# A nanobody on the strands and loops of polygalacturonase

The surface this nanobody covers on polygalacturonase, from a flowering plant, is a row of short strands and their adjoining loops. It offers a mixture of aliphatic, aromatic, polar and charged side chains.

Target sequence: MLLNILAFFWVLISLNLRPGKKRHHNIFPILFLCADSSTNVCIEDVYIESGDDLVAVKSGWDQYGIKMAQPSSNIIVRGVSGTTPTCSGVGIGSEMSGGIFNVTIEDLNVWDSAAGVRIKTDKGRGGYIANITVRHIVMERVKIPLRISTGSNDHPDERWDPKAIPIVKGISISDVICSNSTKAPRFQGIEEAPFSGLCMKNINILGLKSSAIWHCEFVSGSAGDVFPAPCPQLQNNISASSCSNI

Starting nanobody: QVQLQESGGGLVQAGGSLRLSCAASGGTFILYNMGWFRQAPGKEREFVAASGPFADRIYYADSVRGRFTISRDNAKNTVYLEMNSLKPEDTAVYYCAATFRAGSKIRRPEYVDFWGQGTQVTVSS

Structure prediction before any mutation:
Amino acid sequence: MLLNILAFFWVLISLNLRPGKKRHHNIFPILFLCADSSTNVCIEDVYIESGDDLVAVKSGWDQYGIKMAQPSSNIIVRGVSGTTPTCSGVGIGSEMSGGIFNVTIEDLNVWDSAAGVRIKTDKGRGGYIANITVRHIVMERVKIPLRISTGSNDHPDERWDPKAIPIVKGISISDVICSNSTKAPRFQGIEEAPFSGLCMKNINILGLKSSAIWHCEFVSGSAGDVFPAPCPQLQNNISASSCSNI
Amino acid sequence: QVQLQESGGGLVQAGGSLRLSCAASGGTFILYNMGWFRQAPGKEREFVAASGPFADRIYYADSVRGRFTISRDNAKNTVYLEMNSLKPEDTAVYYCAATFRAGSKIRRPEYVDFWGQGTQVTVSS
């Protein structure tokens, strides 16, 4: 694997190898990049085939991540190509308990994968995910192109705190082309603290059946030039307000 | 399987202009980085220009910047190279290229996924 990493002082990068399915069962080398509680990281010009997220951003797990309080921040993921049949091109979380902010993902080409970009969390994680910018994403045969959702209900032990509610806000996604996906985007927030400031611009998901519609629950935001039309929770005017191209 | 067919090559005098076309079939054209490479006799194939799926993703080799313009027509599955102020040094076989890669690799011939057959451009002095 060829790795382009630029950092100014301290970075933690982990490489993981996991068994994939074999060729008659689709074997994939398990090599991916993870920025975990890391700052000032640049991941650039990489090609990855994996059975896990191609690039992951994390900052700790439940009460342990909350106590450590070491965020991942000022991270650029740029020029990534690859395939991950069971996971995502870029994954943020679900271990985000120390906070994740100021992450830029751009120039991402993903094919034959479960998701393009996925932001994952759940009750018990605490922490926050804020100021995420996603731009220039090309996808082909990706099951769910964009996914911002709960459902990560695994915990390190029985002492996790279900009242530790994560805050998710300020996520901008623009310039996306996807063809031959099977499902529309899924945005599923948390009732106690809905995901907010979701900004969608110039997104074209082609070839979906007319019955495949965006799923949205406990989220709010704006959208412009998005096809198919997103759910009502995302159809506020993008032109000015809290969603101004951050 | 993507198939690429170039046209528009020929003989032209120095200072002249020429327009190359590359028609693509198969695959989903709008998703690819489309580009042009060229190869002069005895030299390695070199990058000329590329156009990505998004309008602000256009790249040129330094030797052609300001003289060549790449454009694409997604409705016709076609990419063009408008070549102006041609010099004898521009004489080469020009190859259409497509890649489903991101980053700087779109300018490197070893990462091209599909090649056209090439079209000869000859610039006489």

Residues are numbered sequentially along each chain, without an antibody numbering scheme. All structures are models, and all binding effects are computed from them rather than measured.

At the start, the binder's CDR1 lies against target V138, E140, I177 and S179. CDR2 covers the area around target H136, and CDR3 stretches from target W111 to D45. Each step is compared with the parent, the best design so far.

## Step 1: F54Y

For the F54Y variant, the predicted strength of binding shrinks sharply. In the parent, CDR2 residue F54 rests against target H136, V138, D175, V176 and I177, whereas the tyrosine variant cannot be placed reliably. Tyrosine adds only a hydroxyl, which suggests that the site lacks either room or a hydrogen-bonding partner for it. The parent is kept.

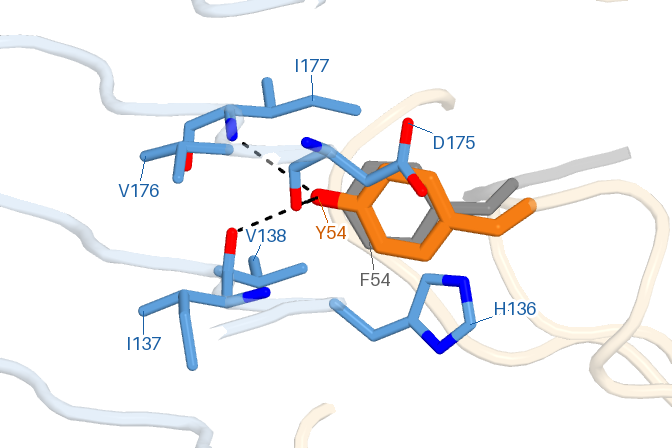
Binder F54Y beside target H136, V138, D175 and I177, with the old side chain gray, the new one orange and target residues blue. Here and below, any dashes link polar atoms that lie close in one sampled model; the description keeps to bonds found in a majority of the models.

## Step 2: L31I/F54E

Against the target, L31I/F54E is predicted to perform far worse than the parent. Binder L31 normally touches target V138, E140, I177 and S179, but the variant has no dependable pose for comparison. Glutamate at binder position 54 would replace a ring with a negative charge near target D175. That is a plausible cause, although neither substitution is isolated, and both are dropped.

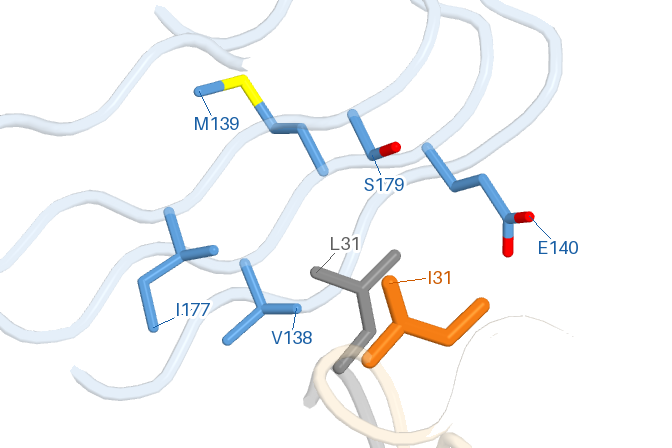
Binder L31I, overlaid on the parent's pose, near target V138, E140, I177 and S179.

## Step 3: F54I/R57E

The F54I/R57E variant, set against the parent, is a far weaker binder in the model. Parent residue R57 lies along target D107 and H136 and hydrogen-bonds to the histidine. The variant's placement is uncertain, but glutamate could repel target D107, and isoleucine, though hydrophobic, lacks the flat face of phenylalanine. The parent stands.

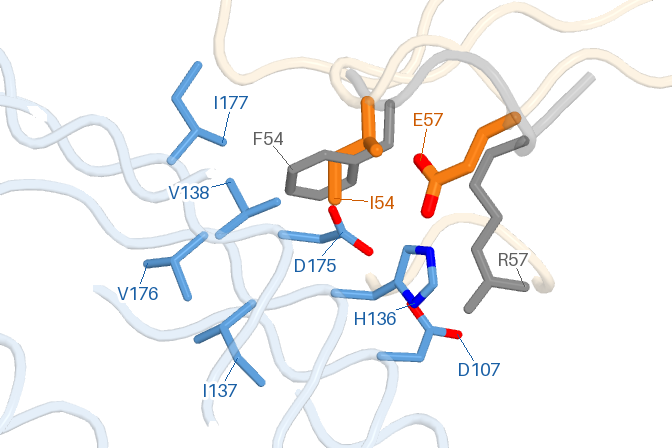
Binder F54I/R57E with target D107, H136, V138 and I177.

## Step 4: A102L

A102L amounts to a predicted setback. In CDR3, A102 sits against target G79, D107 and N109 and makes a backbone hydrogen bond to target S81. Leucine adds contact with target L108 but loses that bond, and binder R101, G103 and S104 lose backbone bonds too. The larger side chain seems to disturb the loop's fit, at a cost that a new salt bridge from binder R57 to target E106 does not repay. Alanine stays.

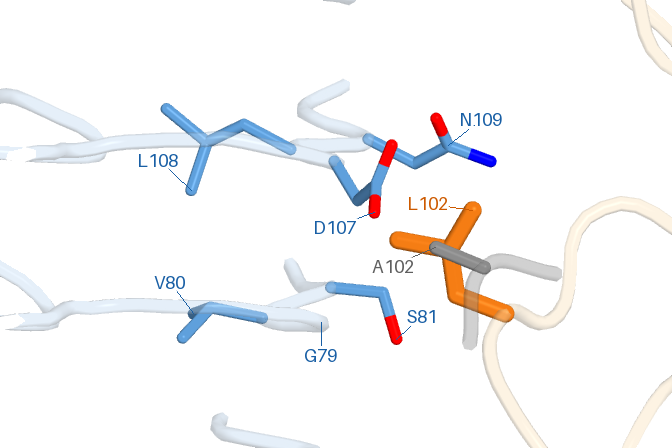
Binder A102L among target G79, S81, D107, L108 and N109.

## Step 5: L31F/R57N

Introducing L31F/R57N leaves the predicted affinity about unchanged. Binder F31 exchanges leucine's contacts with target I177 and S179 for N109, W111 and M139, including a backbone hydrogen bond to N109. Binder T28 also gains a bond to target E140. Meanwhile, binder N57 only grazes target D107 and H136, and binder R101 loses its bond to target N109. Gains and losses appear to cancel, and the parent is retained.

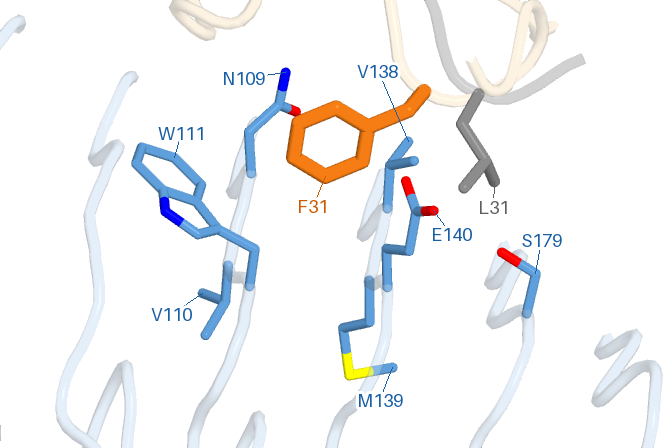
Binder L31F near target N109, W111, V138 and E140.

## Step 6: T28H

With T28H, the computed strength of binding falls. CDR1 residue T28 scarcely reaches target E140 and S179, while histidine leans on E140 and hydrogen-bonds to target N180. Binder R57 also gains a salt bridge to target E106. However, binder R101 and G103 lose their backbone bonds to target N109 and D107, so the cost may lie in CDR3, away from the substitution. Threonine is kept.

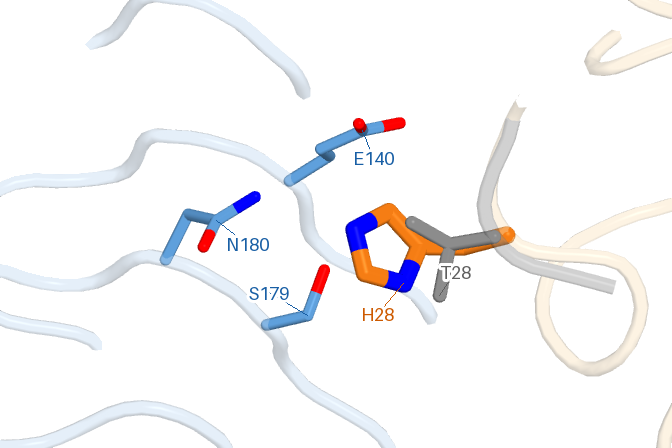
Binder T28H beside target E140, S179 and N180.

## Step 7: F54H

F54H is expected to perform far worse than the parent against the target. Histidine keeps phenylalanine's neighbors and adds a hydrogen bond to the backbone of target I137. Elsewhere, binder L31 gains a bond to target N109 but leaves I177, and binder F100 loses contact with target N109 and V138. These mixed changes hardly explain so large a loss; burying a smaller, more polar ring may be the real penalty. The parent remains.

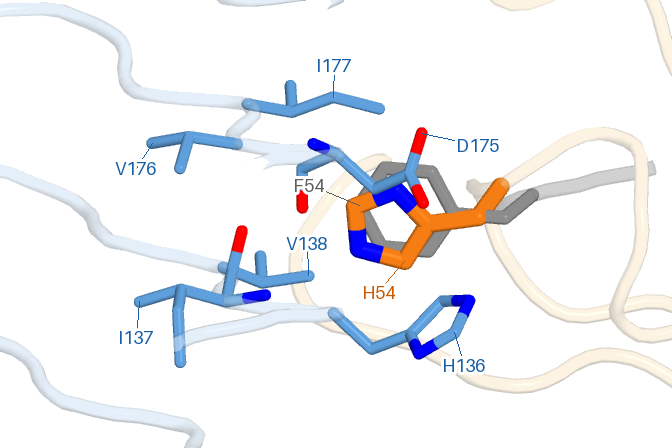
Binder F54H against target H136, I137, V138 and I177.

## Step 8: L31I/P53W/I58T

Set against the parent, L31I/P53W/I58T is a stronger predicted binder. The pose shifts: binder W53 lies on target I177, where proline touched V138. Binder I31 now meets target W111 and V138 and forms a backbone hydrogen bond to N109, a partner that binder R101 gives up. Binder T28 settles against target E140, and binder F100 against target Y47. Binder position 58 makes no lasting contact before or after.

Tryptophan may cover the hydrophobic surface that binder residue 31 vacates, but no single substitution can be credited. All three enter the new parent.

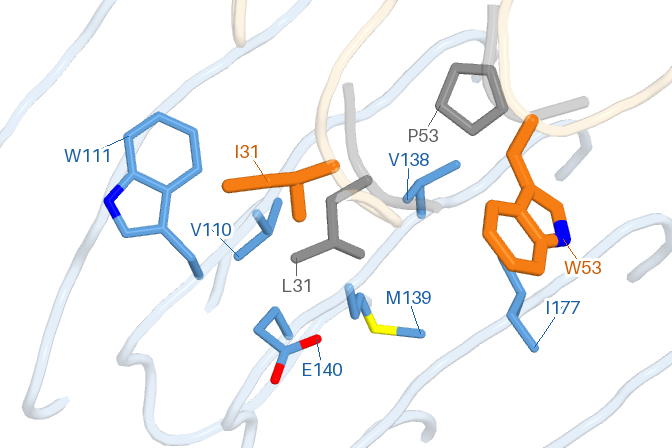
Binder L31I/P53W near target W111, V138 and I177, with the old binder laid onto the new pose.

## Step 9: T28S/F54Y/S104N

The prediction for T28S/F54Y/S104N is a large setback. In the parent, T28 touches target E140, and S104 bonds to target D45 through both backbone and side chain. No trustworthy pose emerges for the variant. Tyrosine at binder position 54 was damaging alone in step 1 and is the leading suspect, though the other substitutions may contribute. None is kept.

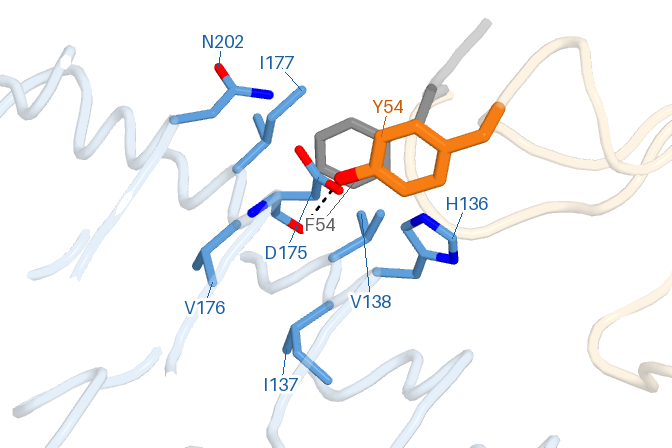
Binder F54Y with target H136, V138, D175, I177 and N202.

## Step 10: F54Y/R57S/S104G

Introducing F54Y/R57S/S104G greatly decreases the modelled affinity. The variant's contacts cannot be assigned with confidence. Besides carrying the suspect tyrosine, it removes the charge with which binder R57 now forms a salt bridge to target D107, and the hydroxyl that binder S104 offers target D45. These possible costs cannot be separated, and the parent is unchanged.

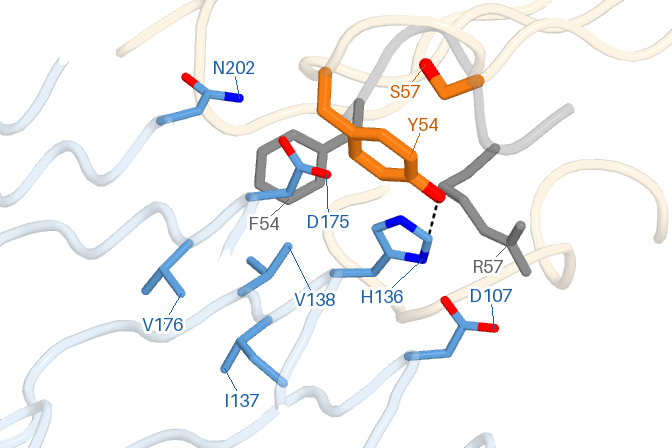
Binder F54Y/R57S near target D107, H136, V138 and D175.

## Step 11: I31L/F100G/S104K

For I31L/F100G/S104K, the expected strength of binding drops steeply. Parent residues I31 and F100 both touch target W111 and make backbone bonds to target N109, while the variant finds no well-defined pose. Glycine may loosen CDR3, leucine may fit the shifted interface poorly, and lysine may be too long to replace serine beside target D45 despite its complementary charge. All three are discarded.

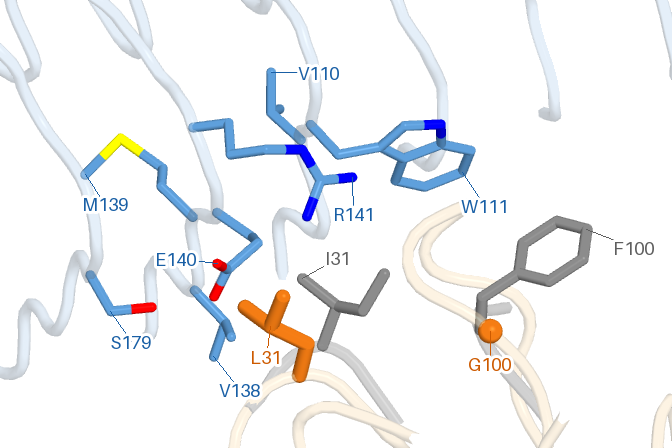
Binder I31L/F100G, overlaid on the parent's pose, beside target W111, V138 and E140.

## Step 12: F54L/D56Q/R101F

Against the target, F54L/D56Q/R101F performs far worse than the parent in the prediction. Binder D56 hydrogen-bonds to target H136 but lies near the like-charged target D175, and binder R101 bonds to target N16 and touches Y47. Without a reliable pose, one can only infer that any relief of repulsion is outweighed by losing the ring at binder position 54, the arginine's bond, or both. The parent is retained.

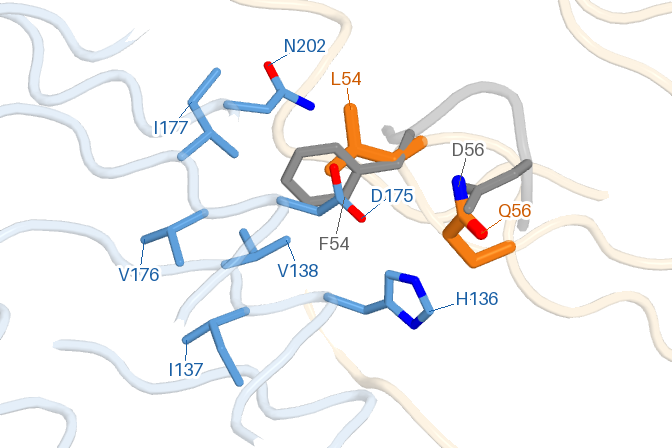
Binder F54L/D56Q with target H136, V138, D175 and I177.

## Step 13: F54L/G103L

Compared with the parent, F54L/G103L is computed to be a much weaker binder. Binder G103 only brushes target D45 and G79, and the variant's position is unresolved. Leucine at binder position 54 may fill the aromatic site poorly, while leucine at 103 may obstruct a loop shape that glycine allows. Neither is carried forward.

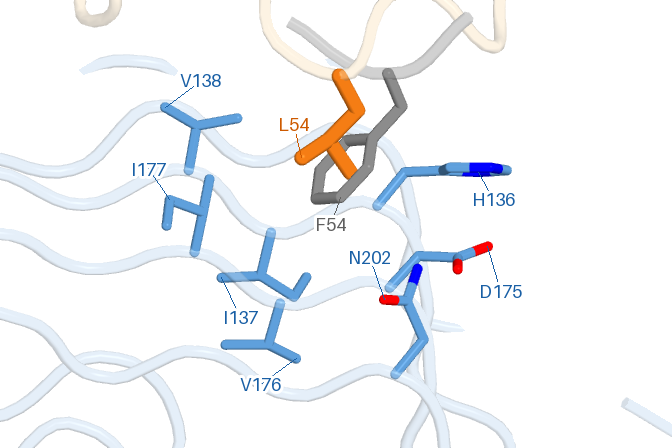
Binder F54L, overlaid on the parent's pose, among target H136, V138, D175 and I177.

## Step 14: F100S/A102Y

F100S/A102Y comes out as a neutral change in predicted binding. Binder S100 keeps the backbone bond to target N109 and the contact with W111, but lets go of Y47. Binder Y102 adds contact with target D107 and loses the bond to S81. A large residue can thus be accommodated at binder position 102 in this pairing, although the two substitutions may offset each other. The parent stays.

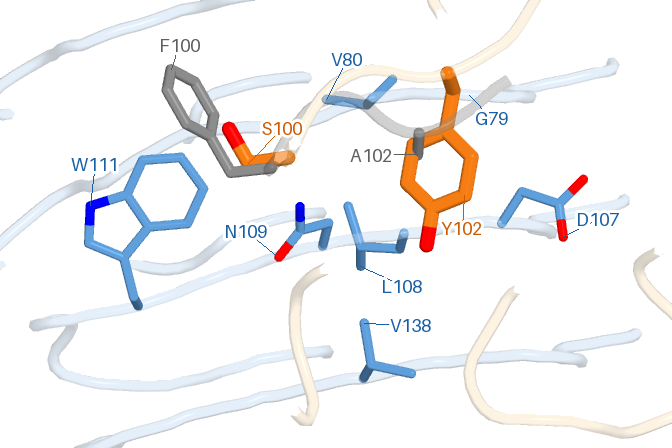
Binder F100S/A102Y near target G79, D107, N109 and W111.

## Step 15: F100N

Introducing F100N into the binder increases its predicted affinity. Asparagine preserves the backbone hydrogen bond to target N109 and the contact with W111, while phenylalanine's contact with target Y47 disappears. No new contact accounts for the gain, though a smaller polar side chain may sit more comfortably here. This variant becomes the parent.

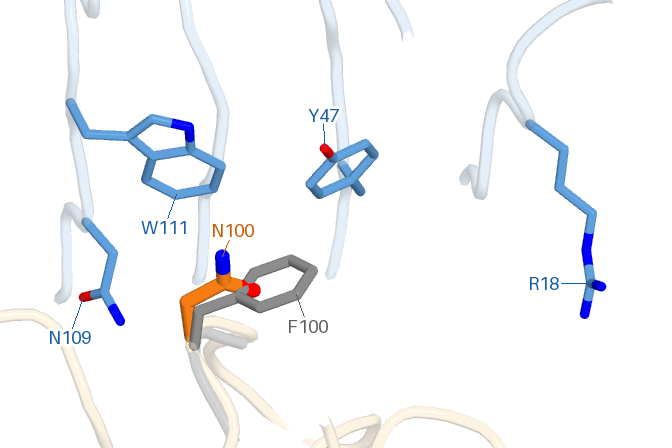
Binder F100N with target R18, Y47, N109 and W111.

## Step 16: I30V/K105G

For I30V/K105G, the predicted strength of binding grows. In CDR1, V30 keeps isoleucine's contact with target I177 but no longer reaches S179. In CDR3, G105 gives up lysine's hydrogen bonds to target S14 and the backbone of D45. Lost contacts do not explain an improvement, but trimming either side chain might ease the fit of its loop. Both substitutions are kept.

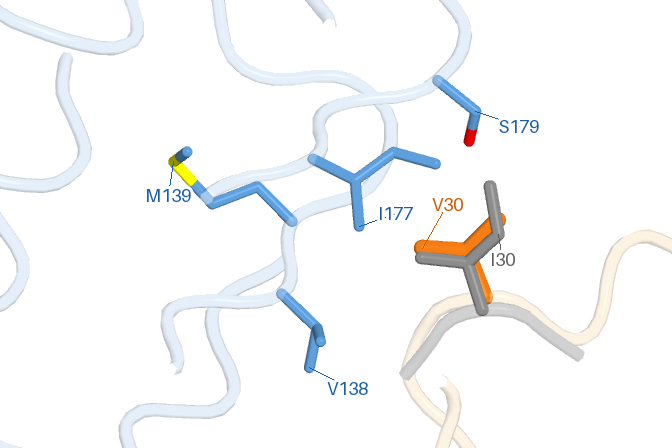
Binder I30V beside target V138, M139, I177 and S179.

## The resulting design

The best design overall is that of step 16. It carries I30V/L31I/P53W/I58T/F100N/K105G and is predicted to bind far better than the starting nanobody, with a confidently modelled interface.

Final sequence: QVQLQESGGGLVQAGGSLRLSCAASGGTFVIYNMGWFRQAPGKEREFVAASGWFADRTYYADSVRGRFTISRDNAKNTVYLEMNSLKPEDTAVYYCAATNRAGSGIRRPEYVDFWGQGTQVTVSS

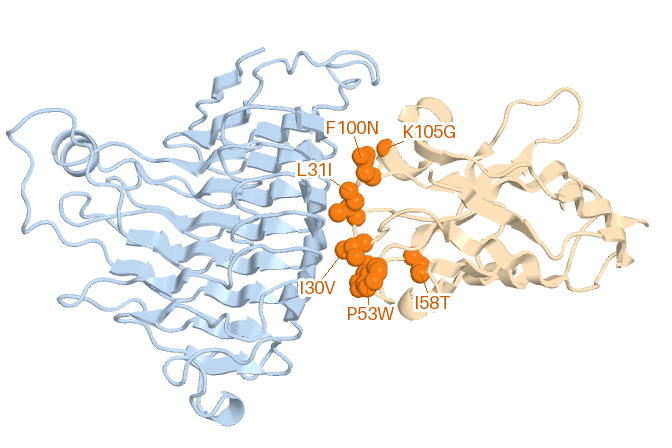
The whole final complex, with the target pale blue, the binder pale orange and side chains that differ from the start as orange spheres.

## What this target wants from a binder

The predictions favor phenylalanine at binder position 54, set against target H136, V138 and D175 through I177. Every variant that replaces it fares far worse, with tyrosine and histidine tested alone and glutamate, isoleucine and leucine only in combination. Around it, the favored design covers target I177 with hydrophobic V30 and W53, and target W111 and V138 with I31, although their individual contributions are unresolved. Binder D56 and R57 supply complementary charges to target R135 and D107.

In CDR3, the predictions favor backbone hydrogen bonds made by mostly small residues: binder N100 to target N109, A102 to target S81, G103 to target D107 and S104 to target D45. Asparagine is preferred to phenylalanine at binder position 100, and lysine at 105 is dispensable alongside I30V.

Beyond replacing binder F54, the changes to avoid are those that gain a local contact while costing several of these backbone bonds, as A102L and T28H do in the models.